Biochemist: The site mixes greasy and charged side chains on a mostly helical surface. How does a nanobody cover the first kind without stripping water from the second and leaving them unpaired? The target is a putative NTP binding protein with a STAS domain, from Gammaproteobacteria.

Target: MSGLNIIDKGAGHYLVEGDLTFATIDKQTVKSLSFLTAYKEITLDLGQVRNTDSAGLALMIEWIKYCRAKRTLLRFSNVPKQLLSMARLSGFDQDAHFAVHLG

Starting nanobody: QVQLVESGGGLVRPGGSLRLSCAASGSISSILITGWYRQAPGKQRELVARIFSSGITSYADSVKGRFTISRDNAKNAVYLQMNSLKPEDTAVYYCNAIPWDDDPSEYWGQGTQVTVSS

Predicted starting complex, target first:
Amino acid sequence: MSGLNIIDKGAGHYLVEGDLTFATIDKQTVKSLSFLTAYKEITLDLGQVRNTDSAGLALMIEWIKYCRAKRTLLRFSNVPKQLLSMARLSGFDQDAHFAVHLG
Amino acid sequence: QVQLVESGGGLVRPGGSLRLSCAASGSISSILITGWYRQAPGKQRELVARIFSSGITSYADSVKGRFTISRDNAKNAVYLQMNSLKPEDTAVYYCNAIPWDDDPSEYWGQGTQVTVSS
């Protein structure tokens, strides 16, 4: 698996590594949501994301919406500054998933 | 389910513009992603642009700044505005829709030909 990997580290902690971009986010990526209901509380660690763009932000928003619908508590950790900047520019800076990292 | 019909293709000179339309039979606002792909003769189909349910858009590097994807929920349509067209943009353009997670289907239109030639 090149480009983007989501690795189960146990106990609801997942590591996102590689590129979170237009090129790596395909149908399989956007439809593979079952890991977000494997635990009641999920932490997605973005500390190993090398590159990201607006498609990466869009996918994070879809993950947030899915978890909200499934009543999963979702947290992001180690969010790259470029993703936080894009969230602010795109009007998502007041969403709690991003706001906790901006303040 | 969702049925997609493309229109707006044609023959234009380099530097010209075209606006592709994708009419949908289902509500586009309930679709996770809508996008445009293209396939040139002898090449694999490639992603050109997509718009997510959130309204966030993304583009292939080759079309950034020249193409704009947009959605009109009232008309149940997705558009691709193509400006500053180049001969390498010549392809059959396909509309694609990926619904929310409870539907494993992926929907495609039949395509519309865009030819950029002097």
């Amino acid at each position: 698996m090149s480009g983007l990997n989501i690795i189960d580290k146990g106990a609801g902690h997942y590591l996102v590594e590689g590129d979170l971009t237009f090129a790596t986010i395909d149908k399989q990526t956007v439809k593979s949501l079952s890991f977000l209901t494997a635990y009641k509380e999920i932490t997605l660690d973005l500390g190993q994301v090398r590159n990201t763009d607006s498609a990466g932000l869009a996918l994070m928003i879809e993950w947030i919406k899915y978890c909200r619908a499934k009543r999963t508590l979702l947290r992001f950790s180690n969010v790259p500054k470029q993703l936080l900047s894009m969230a602010r520019l795109s009007g998502f800076d007041q969403d709690a998933h991003f706001a906790v990292h901006l303040g | 389910q969702v049925q997609l019909v493309e229109s707006g293709g044609g023959l234009v000179r380099p530097g010209g513009s075209l606006r592709l339309s994708c009419a949908a039979s289902g509500s586009i606002s309930s679709i996770l992603i809508t996008g445009w792909y293209r396939q040139a003769p002898g090449k694999q189909r490639e992603l050109v642009a997509r718009i997510f349910s959130s309204g966030i858009t993304s583009y292939a590097d080759s079309v950034k700044g020249r193409f704009t994807i947009s959605r009109d929920n009232a008309k149940n349509a997705v558009y691709l505005q193509m400006n500053s067209l180049k001969p390498e943009d010549t392809a059959v353009y396909y509309c694609n829709a990926i619904p929310w997670d409870d539907d494993p289907s992926e929907y495609w239109g039949q395509g519309t030909q865009v030819t950029v030639s002097s």

Structural biologist: Every structure and binding effect here is a prediction, made by rating computer-built interfaces, and none is measured. Numbering runs sequentially along each chain, without an antibody scheme. Each round alters the parent, the best design so far.

Biochemist: We begin in CDR2, with S to L at position 54 and Y to H at position 59. What happens?

Structural biologist: The starting nanobody has no reliable placement on the target, so neither old residue has a known partner. The pair underperforms in silico. The variant cannot be placed either, leaving no contacts to explain why.

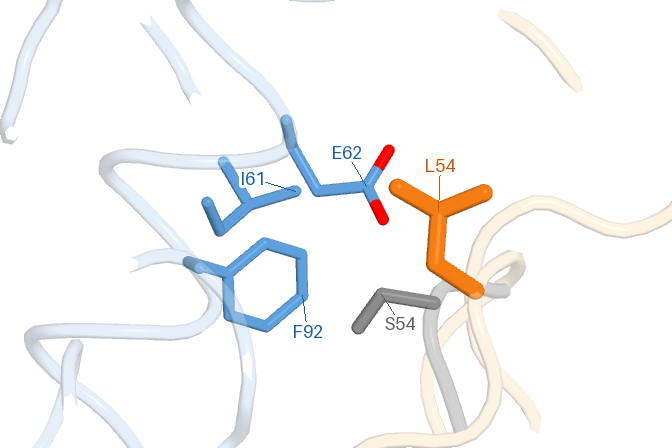
S to L at position 54 near target I61, E62 and F92, with the old side chain gray, the new one orange and target residues blue. The close-ups each come from a single predicted structure, whose polar contacts are dashed; the description keeps to bonds found in a majority of the models.

Biochemist: What about L to R at position 32, in CDR1, with F to N at position 52, in CDR2?

Structural biologist: Both old residues are hydrophobic, with unknown partners. These changes are expected to reduce affinity. The docking stays uncertain, and I cannot separate their effects.

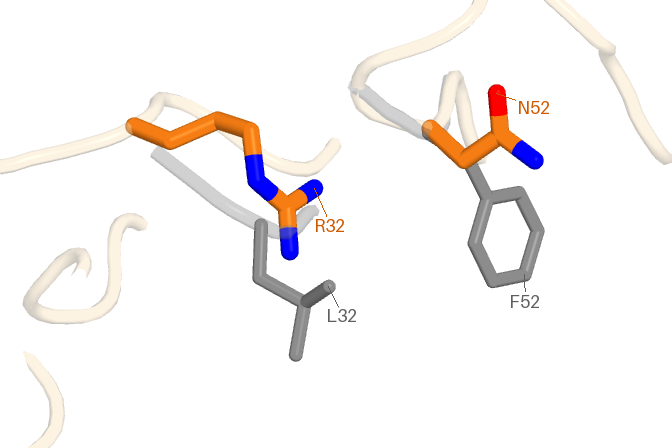
L to R at position 32 and F to N at position 52, with the old binder overlaid on the new pose and no target residue close enough to draw.

Biochemist: And I to D at position 56, plus P to G at position 99, in CDR3?

Structural biologist: Neither has assignable contacts beforehand. The variant scores below the parent and still lacks a credible pose. Losing a hydrophobic side chain or loosening CDR3 might each cost something.

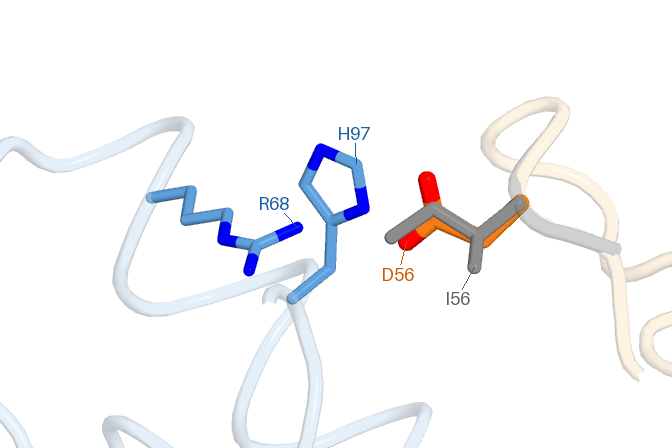
I to D at position 56 near target R68 and H97, with the old binder overlaid on the new pose.

Biochemist: Suppose the only change is L to N at position 32.

Structural biologist: The leucine's surroundings are still undefined. The modelled interaction gets weaker, and with no trustworthy arrangement for asparagine, the cause is unclear.

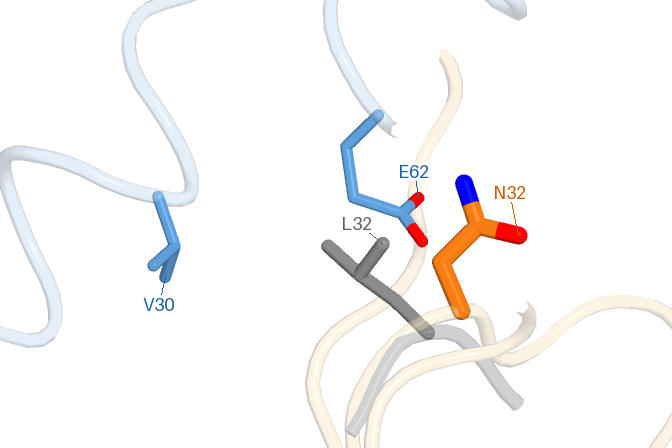
L to N at position 32 near target V30 and E62.

Biochemist: How do R to K at position 50 and D to N at position 103 fare?

Structural biologist: These charged residues, in CDR2 and CDR3, have no established partners. Their replacement underperforms in silico. The chemistry is conservative, and the unresolved docking offers no explanation.

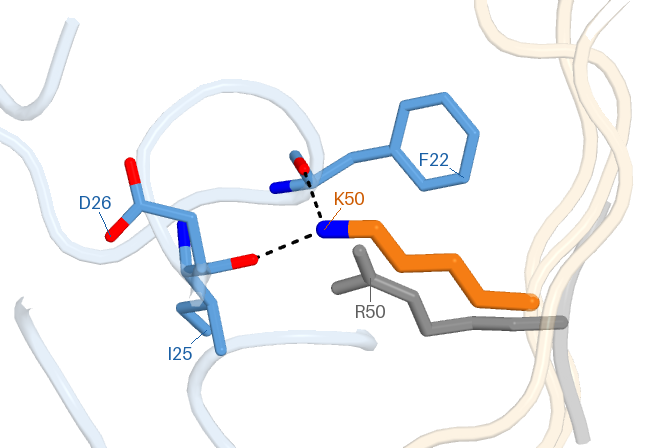
R to K at position 50 near target F22, I25 and D26.

Biochemist: Take S to I at position 58 with W to F at position 100.

Structural biologist: I cannot say what the CDR2 serine or CDR3 tryptophan touches. Predicted affinity falls. No binding mode emerges, so the starting design remains the parent.

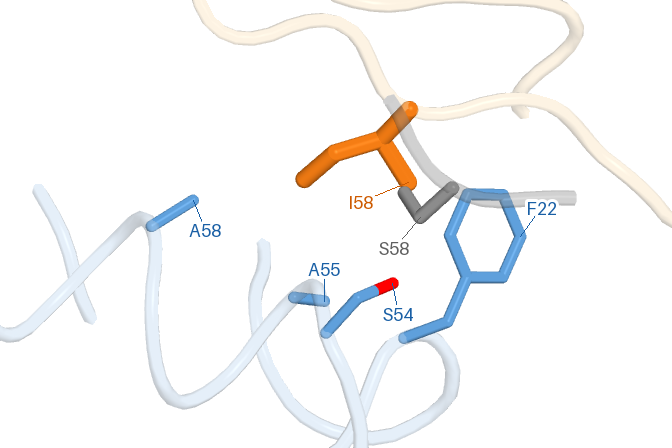
S to I at position 58 near target F22, S54, A55 and A58.

Biochemist: What does D to Y at position 101 do?

Structural biologist: This aspartate, with no known partner, begins a run of acidic residues in CDR3. The change is expected to enhance affinity and is carried forward. A credible pose appears, with the tyrosine against the target's L33 and Y66. An aromatic ring probably suits that nonpolar patch better than a carboxylate, which is costly to pull out of water.

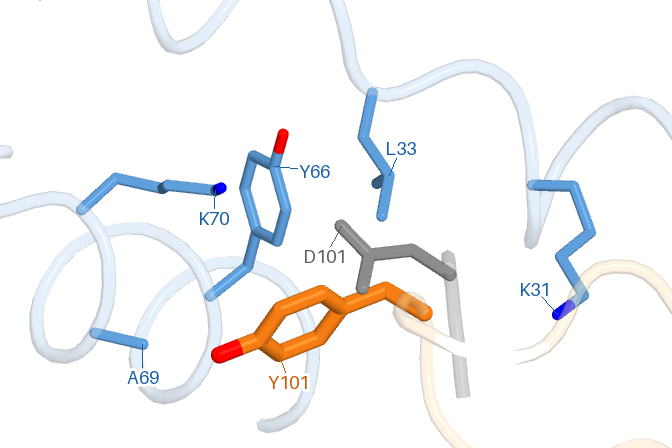
D to Y at position 101 near target K31, L33 and Y66.

Biochemist: Now R to S at position 50 and S to R at position 54?

Structural biologist: The binder's R50 hydrogen-bonds to the backbone of target I25, while its S54 only grazes target I61, E62 and K65. The variant scores far below the parent, and the pose becomes unreliable. Serine may be too short for that backbone bond, or the new arginine may sit badly near the target's lysine.

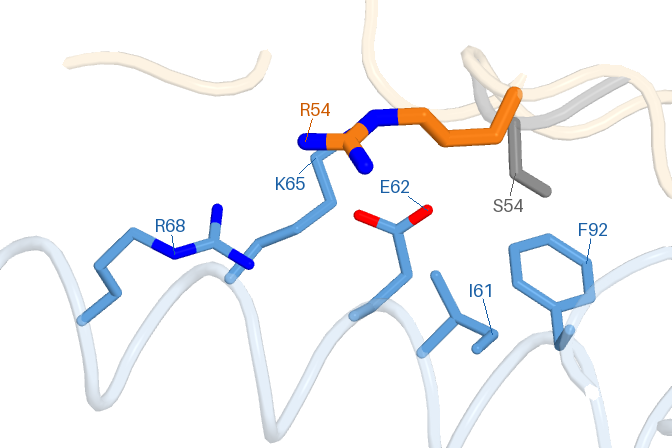
S to R at position 54, overlaid on the parent's pose, near target I61, E62 and K65.

Biochemist: How about Y to R at position 101?

Structural biologist: The tyrosine rests on target L33 and Y66. With arginine, the modelled interaction gets much weaker and the docking is uncertain. Reversing the original charge is apparently no substitute for the ring.

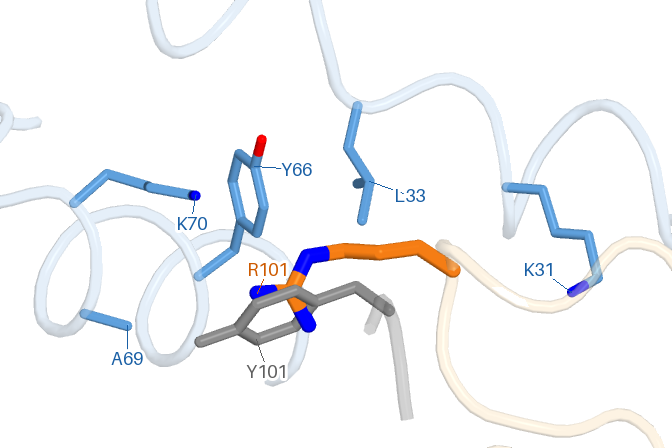
Y to R at position 101 near target K31, L33 and Y66.

Biochemist: Consider S to Y at position 58 with E to Q at position 106.

Structural biologist: The serine lies against target F22 and A55, and the CDR3 glutamate forms a salt bridge with target K27. The pair is expected to reduce affinity sharply. No dependable pose survives. Tyrosine may crowd a tight spot, and glutamine gives up the charge pairing; either could be responsible.

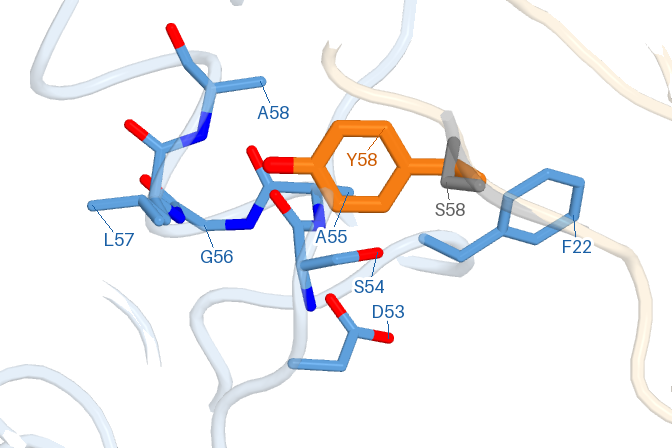
S to Y at position 58, overlaid on the parent's pose, near target F22, S54 and A55.

Biochemist: And P to D at position 99?

Structural biologist: The proline's backbone hydrogen-bonds to target K31. Aspartate underperforms badly in silico, with no settled placement. It could in principle keep that bond, so I suspect the loop needs proline's rigidity or dislikes another negative charge.

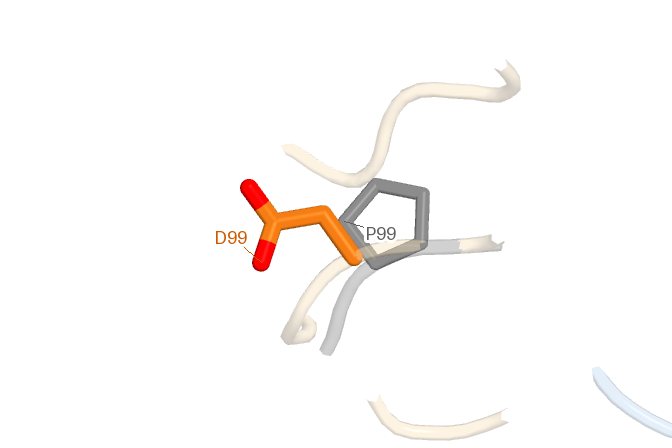
P to D at position 99, overlaid on the parent's pose, with no target residue close enough to draw.

Biochemist: What comes of Y to P at position 101?

Structural biologist: Again the ring against target L33 and Y66 is replaced. This scores below the parent, and the pose is no longer secure. Proline is nonpolar, but probably lacks the reach and may bend the loop differently.

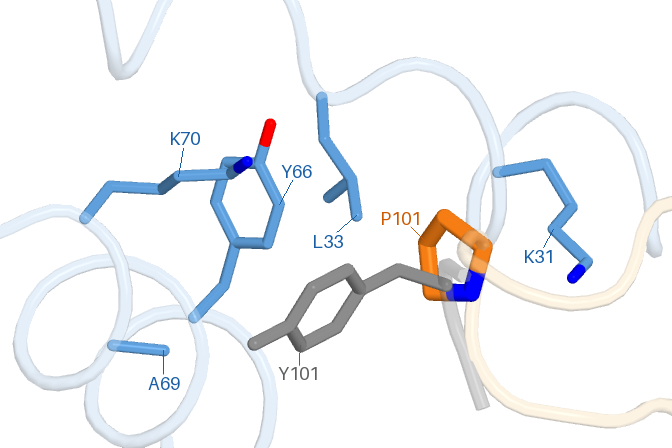
Y to P at position 101 near target K31, L33 and Y66.

Biochemist: What if Y to H at position 59 comes alone?

Structural biologist: The tyrosine just brushes target F22. Predicted affinity is essentially unchanged, so the parent stays. Histidine makes the same faint contact, and the binder's R50 gains a hydrogen bond to the backbone of target F22 without evident benefit. Position 59 seems peripheral.

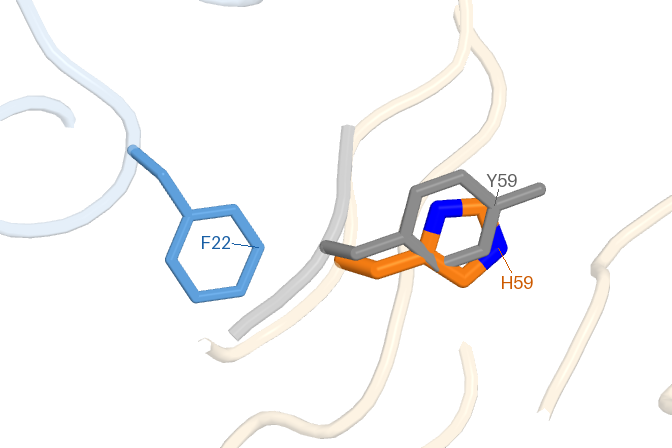
Y to H at position 59 near target F22.

Biochemist: And S to N at position 58?

Structural biologist: That is the serine against target F22 and A55. The modelled interaction gets much stronger, making this the new parent. Asparagine keeps those contacts and hydrogen-bonds to target S54, plausibly because its amide reaches farther without much bulk. CDR2 also resettles: the binder's F52 gains contact with target V30 and E62, while its S53 loses a hydrogen bond to target E62 and its I56 leaves target S54. The gain may reflect that whole adjustment.

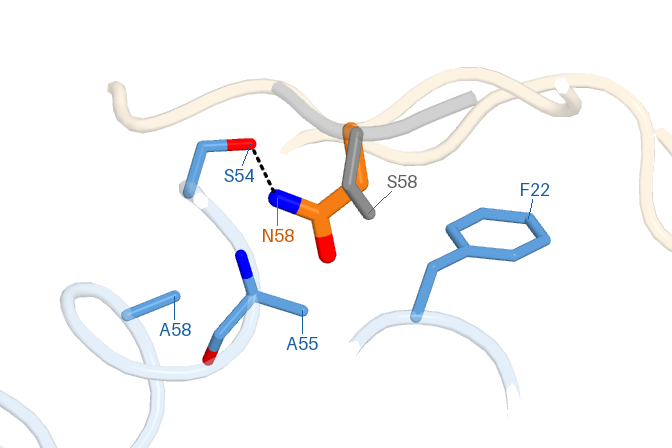
S to N at position 58 near target F22, S54, A55 and A58.

Biochemist: What does one hydroxyl do, with F to Y at position 52?

Structural biologist: The phenylalanine nestles among target V30, A58 and E62. Tyrosine scores far below the parent. It keeps A58 and E62 but loses V30. Although the binder's S53 regains its bond to target E62, its I56, A60 and P99 lose their hold on target I61, F22 and K31, respectively. The hydroxyl probably fits poorly and shifts the nanobody.

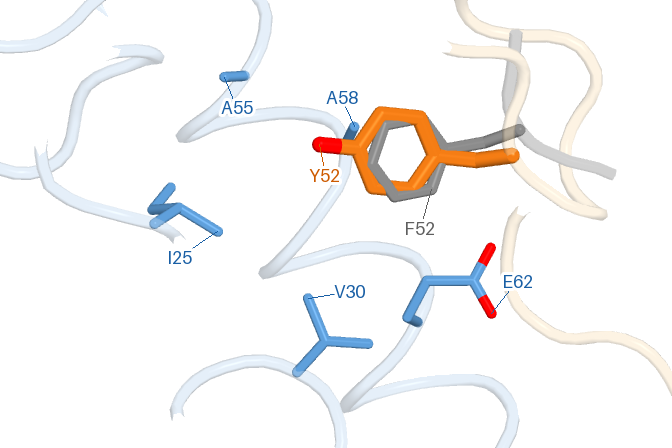
F to Y at position 52 near target I25, V30, A58 and E62.

Biochemist: With N58 in the binder, what about Y to D at position 101?

Structural biologist: The tyrosine still meets target L33 and Y66. Restoring aspartate is expected to reduce affinity greatly, and the pose loses its definition. N58 apparently cannot make up for the missing ring.

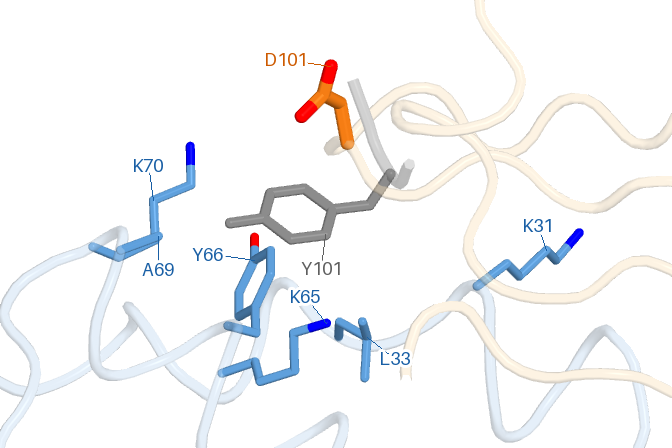
Y to D at position 101 near target K31, L33 and Y66.

Biochemist: Take L to R at position 32 with E to D at position 106.

Structural biologist: The leucine touches target V30 and E62, and the glutamate pairs with target K27. The combination outperforms the parent in silico, so both changes stay. Arginine forms a salt bridge with E62 and hydrogen-bonds to the backbone of V30, while aspartate preserves the K27 bridge. The binder's Y101 gains a hydrogen bond to target E62, though its I56 leaves target I61 and its P99 and D103 lose backbone bonds to target K31.

Giving the target's glutamate a countercharge is an attractive explanation, but neither change is isolated. The same arginine was in a losing pair earlier, so context seems to matter.

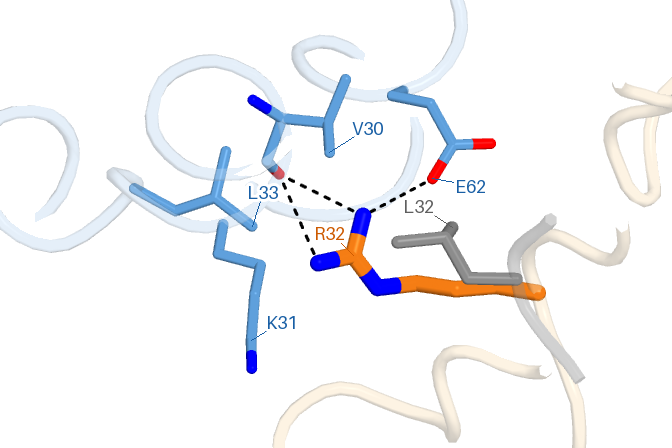
L to R at position 32 near target V30, K31, L33 and E62.

Biochemist: And I to T at position 28, in CDR1, with P to G at position 104, in CDR3?

Structural biologist: The isoleucine has no persistent target contact, and the proline only skims target K31. Together the changes are expected to enhance affinity, and both are kept. Threonine makes no steady contact either, but glycine's backbone hydrogen-bonds to K31, perhaps because the loop can turn more freely. I cannot credit it alone.

The binder's R32 now touches target L33 as its Y101 leaves that residue, and its S53 bonds to target E62 through backbone and side chain. Its T57 and N58 lose hydrogen bonds to target S54.

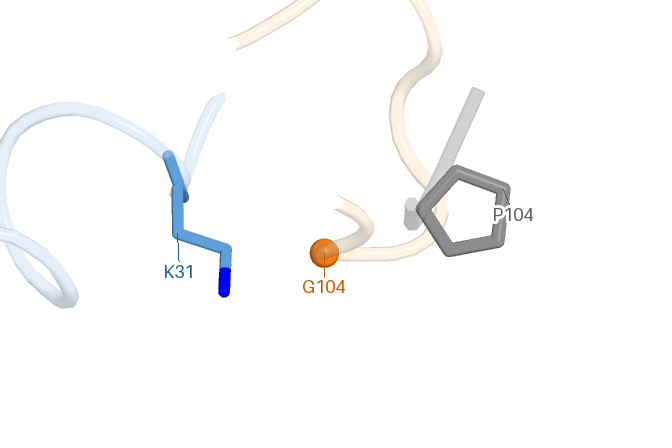
P to G at position 104 near target K31, with the old binder overlaid on the new pose.

Biochemist: Which design comes out best overall?

Structural biologist: That one, carrying T28, R32, N58, Y101, G104 and D106. It scores far above the start and has a confidently predicted interface.

Final nanobody: QVQLVESGGGLVRPGGSLRLSCAASGSTSSIRITGWYRQAPGKQRELVARIFSSGITNYADSVKGRFTISRDNAKNAVYLQMNSLKPEDTAVYYCNAIPWYDDGSDYWGQGTQVTVSS

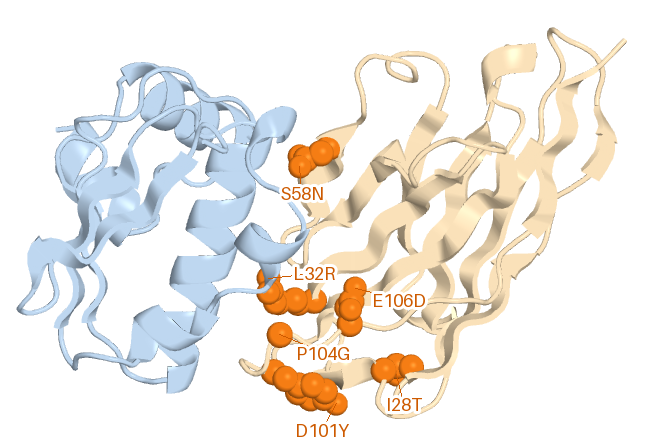
The final complex, with the target pale blue, the binder pale orange and side chains that differ from the start as orange spheres.

Biochemist: So what does this target want from a binder?

Structural biologist: The predictions favor hydrophobic cover with well-placed polar partners around it. The binder's F52 meets target V30, A58 and E62, its I56 covers target L57, A58 and F92, and its W100 lies against target K65 and Y66. At position 58, a compact amide suits target F22 and A55, with the binder's framework L47 and A60 also touching F22.

The favored design answers target E62 with arginine at position 32 and serine at 53, and target K27 and K31 with an acid at 106. Glycine at 104 offers its backbone to target K31, and arginine at 50 reaches the backbone of target I25. Several of these preferences rest on contacts or paired changes alone.

Tyrosine is preferred at 101, where the pose depends on it in earlier parents, although it has no steady contact in the final model. The predictions argue against aspartate, arginine or proline there, aspartate at 99 and a hydroxyl on the ring at 52. More tentatively, they discourage bulk at 58 and losing the charge at 50 or 106.